# Mutating a nanobody against a fucolectin domain

The target is the fucolectin tachylectin-4 pentraxin-1 domain-containing protein from Euteleosteomorpha.

Target sequence: FLFLYFFFLNVSYTGYPLPNVALKGEATQSSTLSFATASKAIDGRRNSFYSDGFCSHTAKDETNPWWRVDLQRSFTITAVKVTNRGDCCAERLDGAEIRIGNSLENNGNNNPRCASISHINAGKTYTFQCDGGSMEGRFVNVFLPGQKKTLTLCEVEVYAAPQNGNQNPR

Starting nanobody, numbered sequentially: EVQLVESGGGLVQPGGSLRLSCAASGYTLGIIIMGWYRQAPGKGREFVAAINDDDKRYYADSVKGRFTISRDNSKNTVYLQMNSLRAEDTAVYYCAAEDKRSTIDFYWGQGTQVTVSS

Computed backbone of the complex, before any changes:
């Protein structure tokens, strides 16, 4: 009974991990191909067929393309999930950087790096936990540096701890 | 290589209608989307409408409810039915086709002029 009361108290007084906070965000990107607006990557669907309207897409062969979600306030971000395009061209995302911070300098691409995307298999969702631990930020960017790059994102999910630090109460 | 030929442009009064056609030929097997862009004088090309291989249709907000994209049974010709035309619809209309693996955005047609004037 004591352990049951402990679990109940922890649940009652702790903040649960926030759900995907990107869903209420506002997305922008460096350019847009046809109907594939930035908001397609935060529509809550991991569907990976670009031509079916589930993915954001920049112009092809762009220099330094980027995608950004404005979470509307700062969060302690613990994980980012990225769903890659499944119908082709998975290699296009290789070398992208997840950047998290509160600045819009260089469209948010100068914010501290959370992680690098070496590769995500076609149509798969990979989870990225930041290299140095959780990060504070209002803006989450997926930045693909270099020339002749094409950025397609079928879903970006952002997970955060409660702002008052109650994810792991004592 | 894909070639695109537009037709159906012209002069029309406000509130009128036009139907544009685009015929695709050549190697079309990689084409996943066909659609329409337009370019007004002094402006860049802007998205108007698109249709994918499963006949799912997409529209810019500025034309939604007035324009309808469709295609024929062969899927080599797409149409843009433009109703309730306004002066701001005046532009050169370009057919576009996207090959999913190509590094260019689109294959483009030559364009067809649409002029909405009283």
């Amino acid at each position: 009974f004591l352990f049951l009361y402990f679990f109940f108290l922890n649940v009652s007084y702790t903040g649960y991990p926030l759900p995907n906070v990107a869903l209420k965000g506002e997305a922008t990107q460096s350019s847009t191909l046809s109907f594939a607006t930035a908001s397609k990557a935060i529509d809550g669907r991991r569907n990976s067929f670009y031509s079916d309207g589930f993915c954001s897409h920049t112009a092809k062969d762009e220099t330094n393309p980027w995608w950004r979600v404005d979470l509307q306030r700062s969060f302690t971000i613990t994980a980012v999930k990225v769903t890659n395009r499944g119908d082709c061209c998975a290699e296009r995302l290789d070398g992208a950087e997840i950047r998290i911070g509160n600045s819009l300098e260089n469209n948010g691409n100068n914010n501290p790096r959370c992680a690098s995307i070496s590769h995500i298999n076609a149509g798969k969702t990979y989870t990225f936990q930041c290299d140095g631990g959780s990060m504070e930020g209002r803006f989450v960017n997926v930045f693909l540096p270099g020339q002749k790059k094409t950025l397609t994102l079928c879903e970006v999910e952002v997970y955060a701890a409660p702002q008052n630090g109650n994810q792991n109460p004592r | 290589e894909v070639q695109l030929v537009e037709s159906g442009g012209g002069l029309v009064q406000p509130g009128g209608s036009l139907r544009l056609s685009c015929a695709a030929s050549g190697y079309t097997l990689g084409i996943i989307i066909m659609g329409w862009y337009r370019q007004a004088p002094g402006k860049g090309r802007e998205f108007v409408a698109a249709i994918n291989d499963d006949d799912k249709r997409y529209y810019a907000d500025s034309v939604k409810g007035r324009f309808t994209i469709s295609r024929d049974n062969s899927k080599n010709t797409v149409y843009l039915q433009m109703n309730s035309l306004r002066a701001e619809d005046t532009a050169v209309y370009y057919c576009a086709a996207e090959d999913k693996r190509s590094t260019i955005d689109f294959y483009w047609g030559q364009g067809t002029q649409v002029t909405v004037s009283s």

All structures and binding outcomes here come from computed models of the complex, not from measurement.

## 1. D105E

How does D105E, in the binder's CDR3, compare with the starting design?

Predicted affinity is far lower. Asp105 rests against target Leu33 and Ala59 and hydrogen-bonds to the backbone of target Lys60, whereas the glutamate candidate cannot be placed reliably on the target. The charge is unchanged, so side-chain length probably matters here.

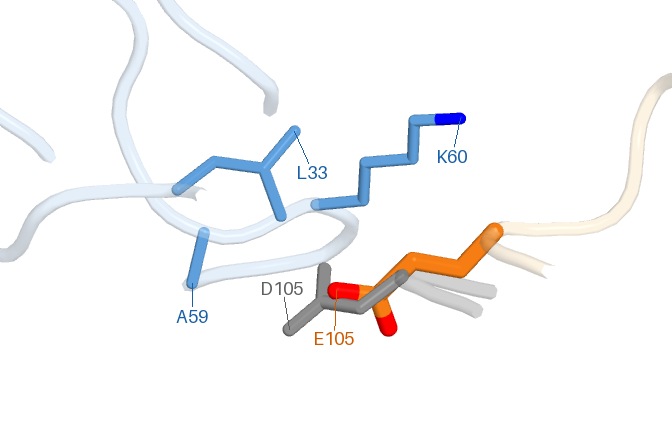
D105E beside target Leu33, Ala59 and Lys60, with the old side chain gray, the new one orange and target residues blue. These views use one predicted model apiece and draw its polar contacts as dashes; the text goes by what most predictions agree on, which may be fewer bonds.

## 2. D99E

What does D99E do elsewhere in CDR3?

It is predicted to strengthen binding, and the candidate becomes the current lead. Both aspartate and glutamate hydrogen-bond to target Lys60 through their own backbone, so the contacts do not explain the gain.

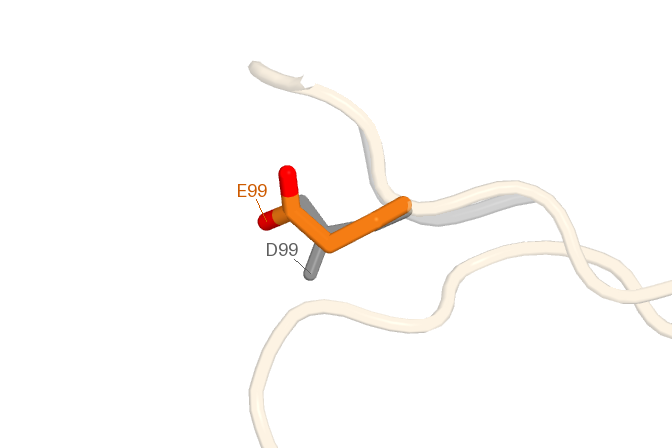
D99E, with no target residue near enough to draw.

## 3. I104R

How does the CDR3 mutation I104R fare?

The candidate scores far below the current lead. Binder Ile104 only grazes target Lys60, yet arginine leaves no dependable binding mode. A long, positive side chain may be repelled by that lysine or may disturb the loop.

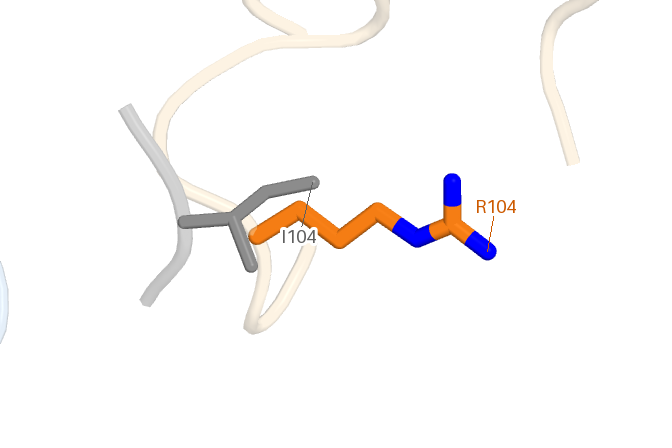
I104R laid onto the earlier design's pose, with no target residue near enough to draw.

## 4. Y58F

What happens when Y58F removes a hydroxyl from CDR2?

The modelled interface improves, making this the current lead. Binder Tyr58 lay against target Phe35, Asp52 and Gly53 and hydrogen-bonded to the backbone of target Ser51, Asp52 and Gly53. Phenylalanine keeps the packing without those bonds. The ring seems to be what counts, perhaps because the hydroxyl's bonds did not repay the cost of shedding water.

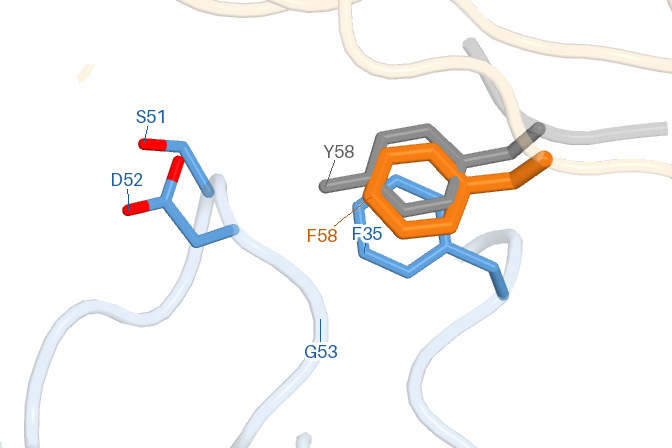
Y58F with target Phe35, Ser51, Asp52 and Gly53.

## 5. E98S+S102T

Where does the CDR3 pair E98S+S102T rank?

It ranks far lower, and its position on the target is uncertain. Binder Glu98 packs against target Tyr50 and Lys60, forming a hydrogen bond with the first and a salt bridge with the second. Binder Ser102 bonds to that lysine through its backbone. Losing the glutamate's reach and charge is a plausible cause, but threonine's added branch could also contribute.

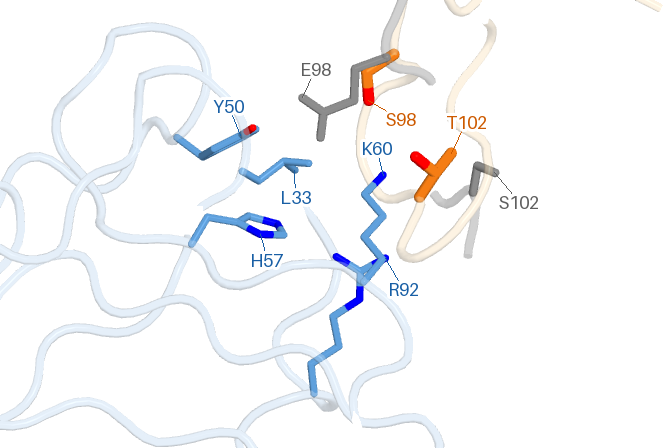
E98S+S102T laid onto the earlier design's pose, with target Leu33, Tyr50, His57, Lys60 and Arg92.

## 6. T103P

What follows from placing proline in CDR3 with T103P?

Predicted affinity is about the same, so Thr103 stays. The threonine leans on target Asp61, while proline only brushes it and target Lys60. Binder Lys100 gains a hydrogen bond to the backbone of target Asp87, and binder Ile32 loses contact with target Ser51. These shifts may offset one another.

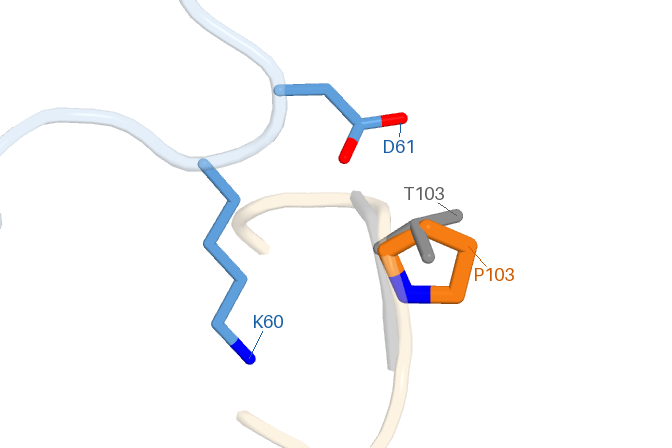
T103P near target Lys60 and Asp61.

## 7. E99K+I104Y

How does CDR3 respond to E99K+I104Y?

The modelled interface deteriorates sharply, leaving no trustworthy arrangement. Binder Glu99 had a backbone bond to target Lys60, which binder Ile104 lightly touched. The new lysine reverses a charge near a basic part of the target, and tyrosine adds bulk where arginine also fared poorly. Either could be responsible.

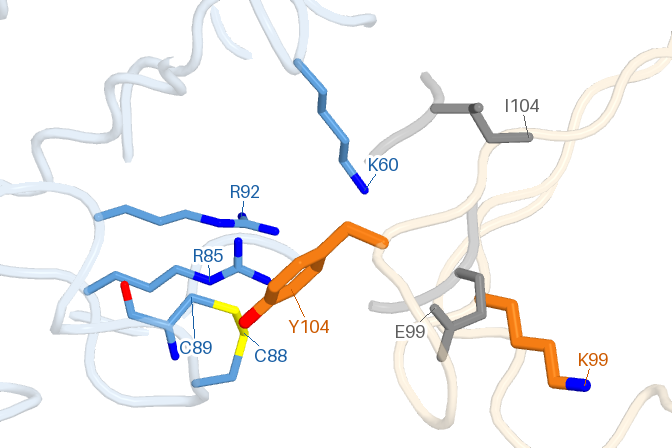
E99K+I104Y laid onto the earlier design's pose, with target Lys60, Arg85, Cys88, Cys89 and Arg92.

## 8. K100D

What is the effect of reversing a CDR3 charge with K100D?

The mutation is predicted to weaken binding. Binder Lys100 lies against target Cys88, and aspartate trades that contact for a bond from its own backbone to target Arg92. Binder Ile32 and Asn52 also stop packing against target Ser51. The shorter side chain probably covers less surface, and its charge may sit poorly near target Asp87.

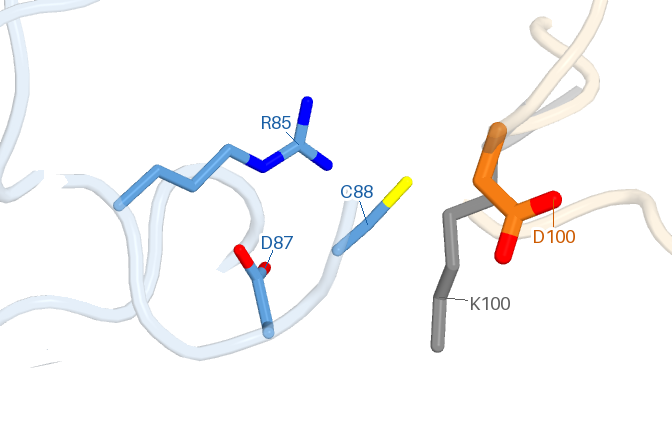
K100D with target Arg85, Asp87 and Cys88.

## 9. N52L

How does N52L, in CDR2, compare with the current lead?

It scores far below, without a convincing docked structure. Binder Asn52 nestles against target Ser51 and hydrogen-bonds to its backbone and to target Asp52. Leucine is similar in size but cannot make these bonds, likely leaving polar groups without partners.

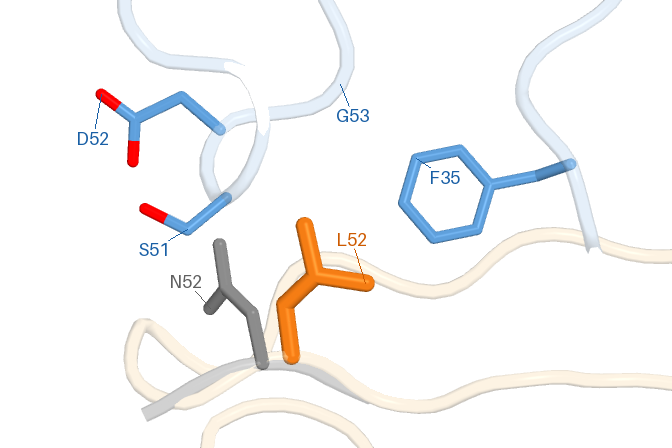
N52L with target Phe35, Ser51, Asp52 and Gly53.

## 10. T103K

What does T103K change in CDR3?

The ranking hardly moves, and the current lead stands. Lysine rests on target Asp61 as threonine does, with no salt bridge despite the opposite charges. Taken with the proline result, this suggests a tolerant position.

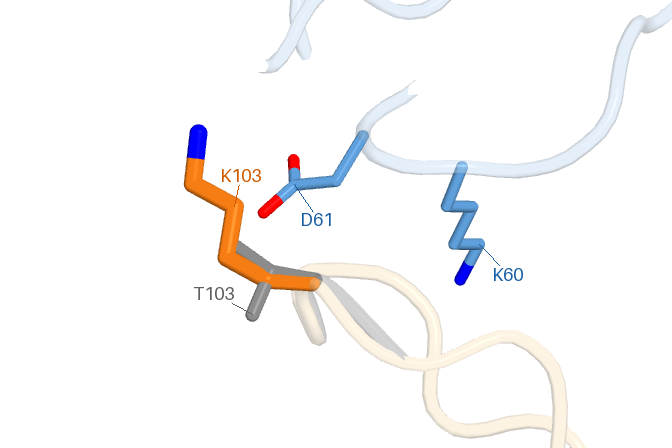
T103K near target Lys60 and Asp61.

## 11. K56Y

What does an aromatic ring do in CDR2 with K56Y?

Predicted affinity is lower. Binder Lys56 packs against target Asp52 and hydrogen-bonds to its backbone, while tyrosine keeps only the packing. The lost bond and the lost positive charge beside an acidic residue probably account for the drop.

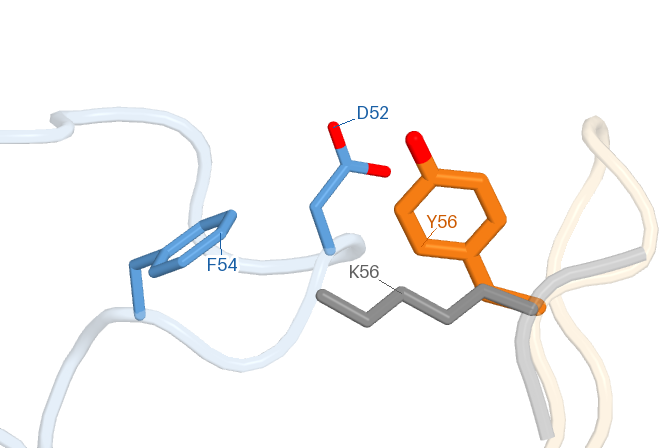
K56Y beside target Asp52 and Phe54.

## 12. A50F+K56T

How does the CDR2 pair A50F+K56T perform?

This candidate ranks far lower, and no reliable complex emerges. Binder Ala50 sits against target Phe35, where a large ring may not fit. Threonine also lacks the reach and charge that binder Lys56 brings to target Asp52, so neither mutation can be singled out.

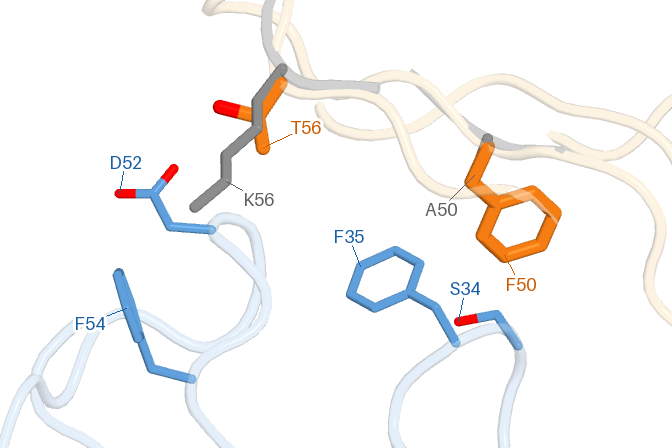
A50F+K56T laid onto the earlier design's pose, with target Ser34, Phe35, Asp52 and Phe54.

## 13. F58H+I104V

What comes of changing CDR2 and CDR3 together with F58H+I104V?

The candidate scores about level with the current lead and is not carried forward. Histidine keeps contact with target Phe35 and Asp52, loses target Gly53 and bonds to the backbone of target Ser51. Valine, like isoleucine, only skims target Lys60.

Binder Asn52 gains a hydrogen bond to target Ser51, but binder Ile32 slips off that serine and binder Lys56 loses its bond to target Asp52. Gains and losses appear to balance.

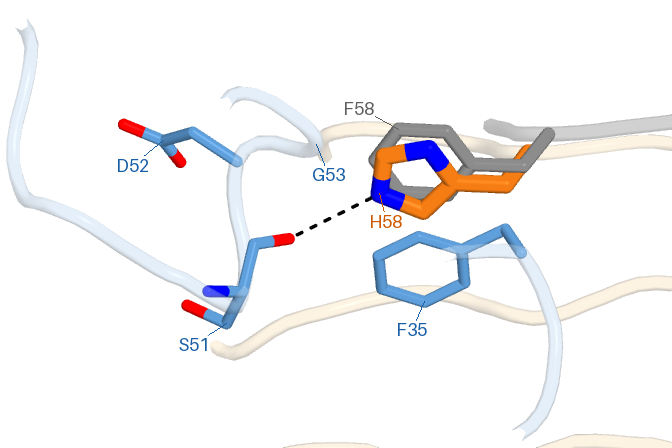
F58H with target Phe35, Ser51, Asp52 and Gly53.

## 14. D105Y

How does CDR3 take to D105Y?

Binding is predicted to weaken greatly. Tyrosine gives up the aspartate's packing on target Leu33 and Ala59 and its hydrogen bond to target Lys60, which it merely grazes. Binder Glu98 loses its packing and salt bridge with that lysine, and binder Ile32 leaves target Tyr50. As with glutamate, a larger side chain seems not to fit here.

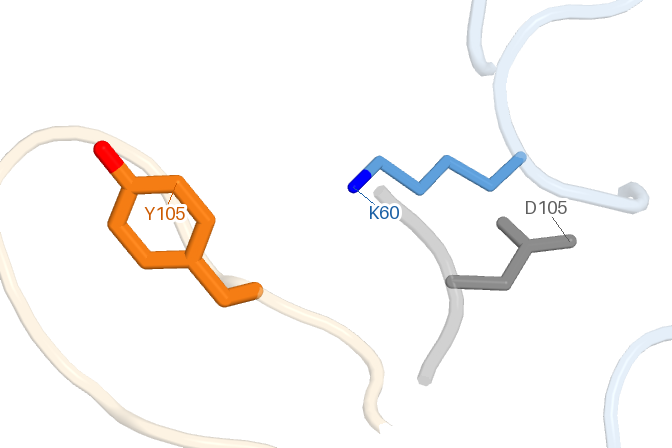
D105Y near target Lys60, with the old binder laid onto the new pose.

## 15. I33V+D53R

What does I33V+D53R, spanning CDR1 and CDR2, do?

The candidate ranks higher and takes over as the current lead. Valine keeps the isoleucine's contacts with target Phe35 and Ser51 but no longer reaches target Tyr50. Neither aspartate nor arginine at binder position 53 touches the target consistently. Arginine might ease repulsion from target Asp52 at a distance, but the contacts do not explain the gain, and neither mutation was tried alone.

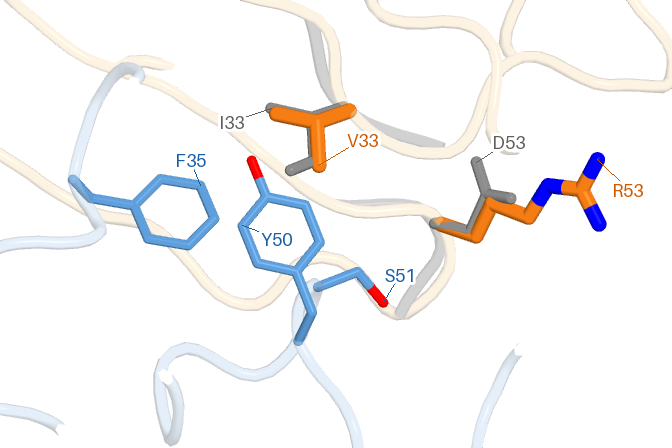
I33V+D53R with target Phe35, Tyr50 and Ser51.

## What the target wants from a binder

The best design carries I33V+D53R+Y58F+D99E. It ranks far above the start, with a confidently predicted interface.

Final sequence: EVQLVESGGGLVQPGGSLRLSCAASGYTLGIIVMGWYRQAPGKGREFVAAINRDDKRFYADSVKGRFTISRDNSKNTVYLQMNSLRAEDTAVYYCAAEEKRSTIDFYWGQGTQVTVSS

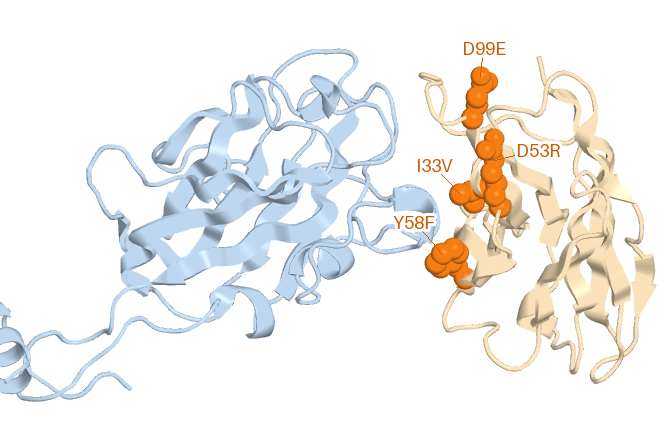
The final complex, with the target pale blue, the binder pale orange and side chains that differ from the start as orange spheres.

Around target Lys60, the predictions favor an acidic CDR3: Glu98 for the salt bridge, a short Asp105 to bond with the target backbone, and glutamate over aspartate at 99. They also favor binder Lys100 against target Cys88.

Around target Phe35 and Ser51 to Gly53, they favor a polar Asn52, a positive Lys56 and a ring at binder position 58, with phenylalanine ahead of tyrosine. Val33 and Arg53 are supported only as a pair, and a small residue at 50 only tentatively. Binder Ile32, Tyr37, Phe47 and Phe106 also contact the target but were never varied.

The models argue against enlarging binder Asp105, placing arginine at 104 or acid at 100, and replacing Asn52 or Lys56 with side chains that lose their hydrogen bonds. Position 103 tolerates proline or lysine, with no predicted gain.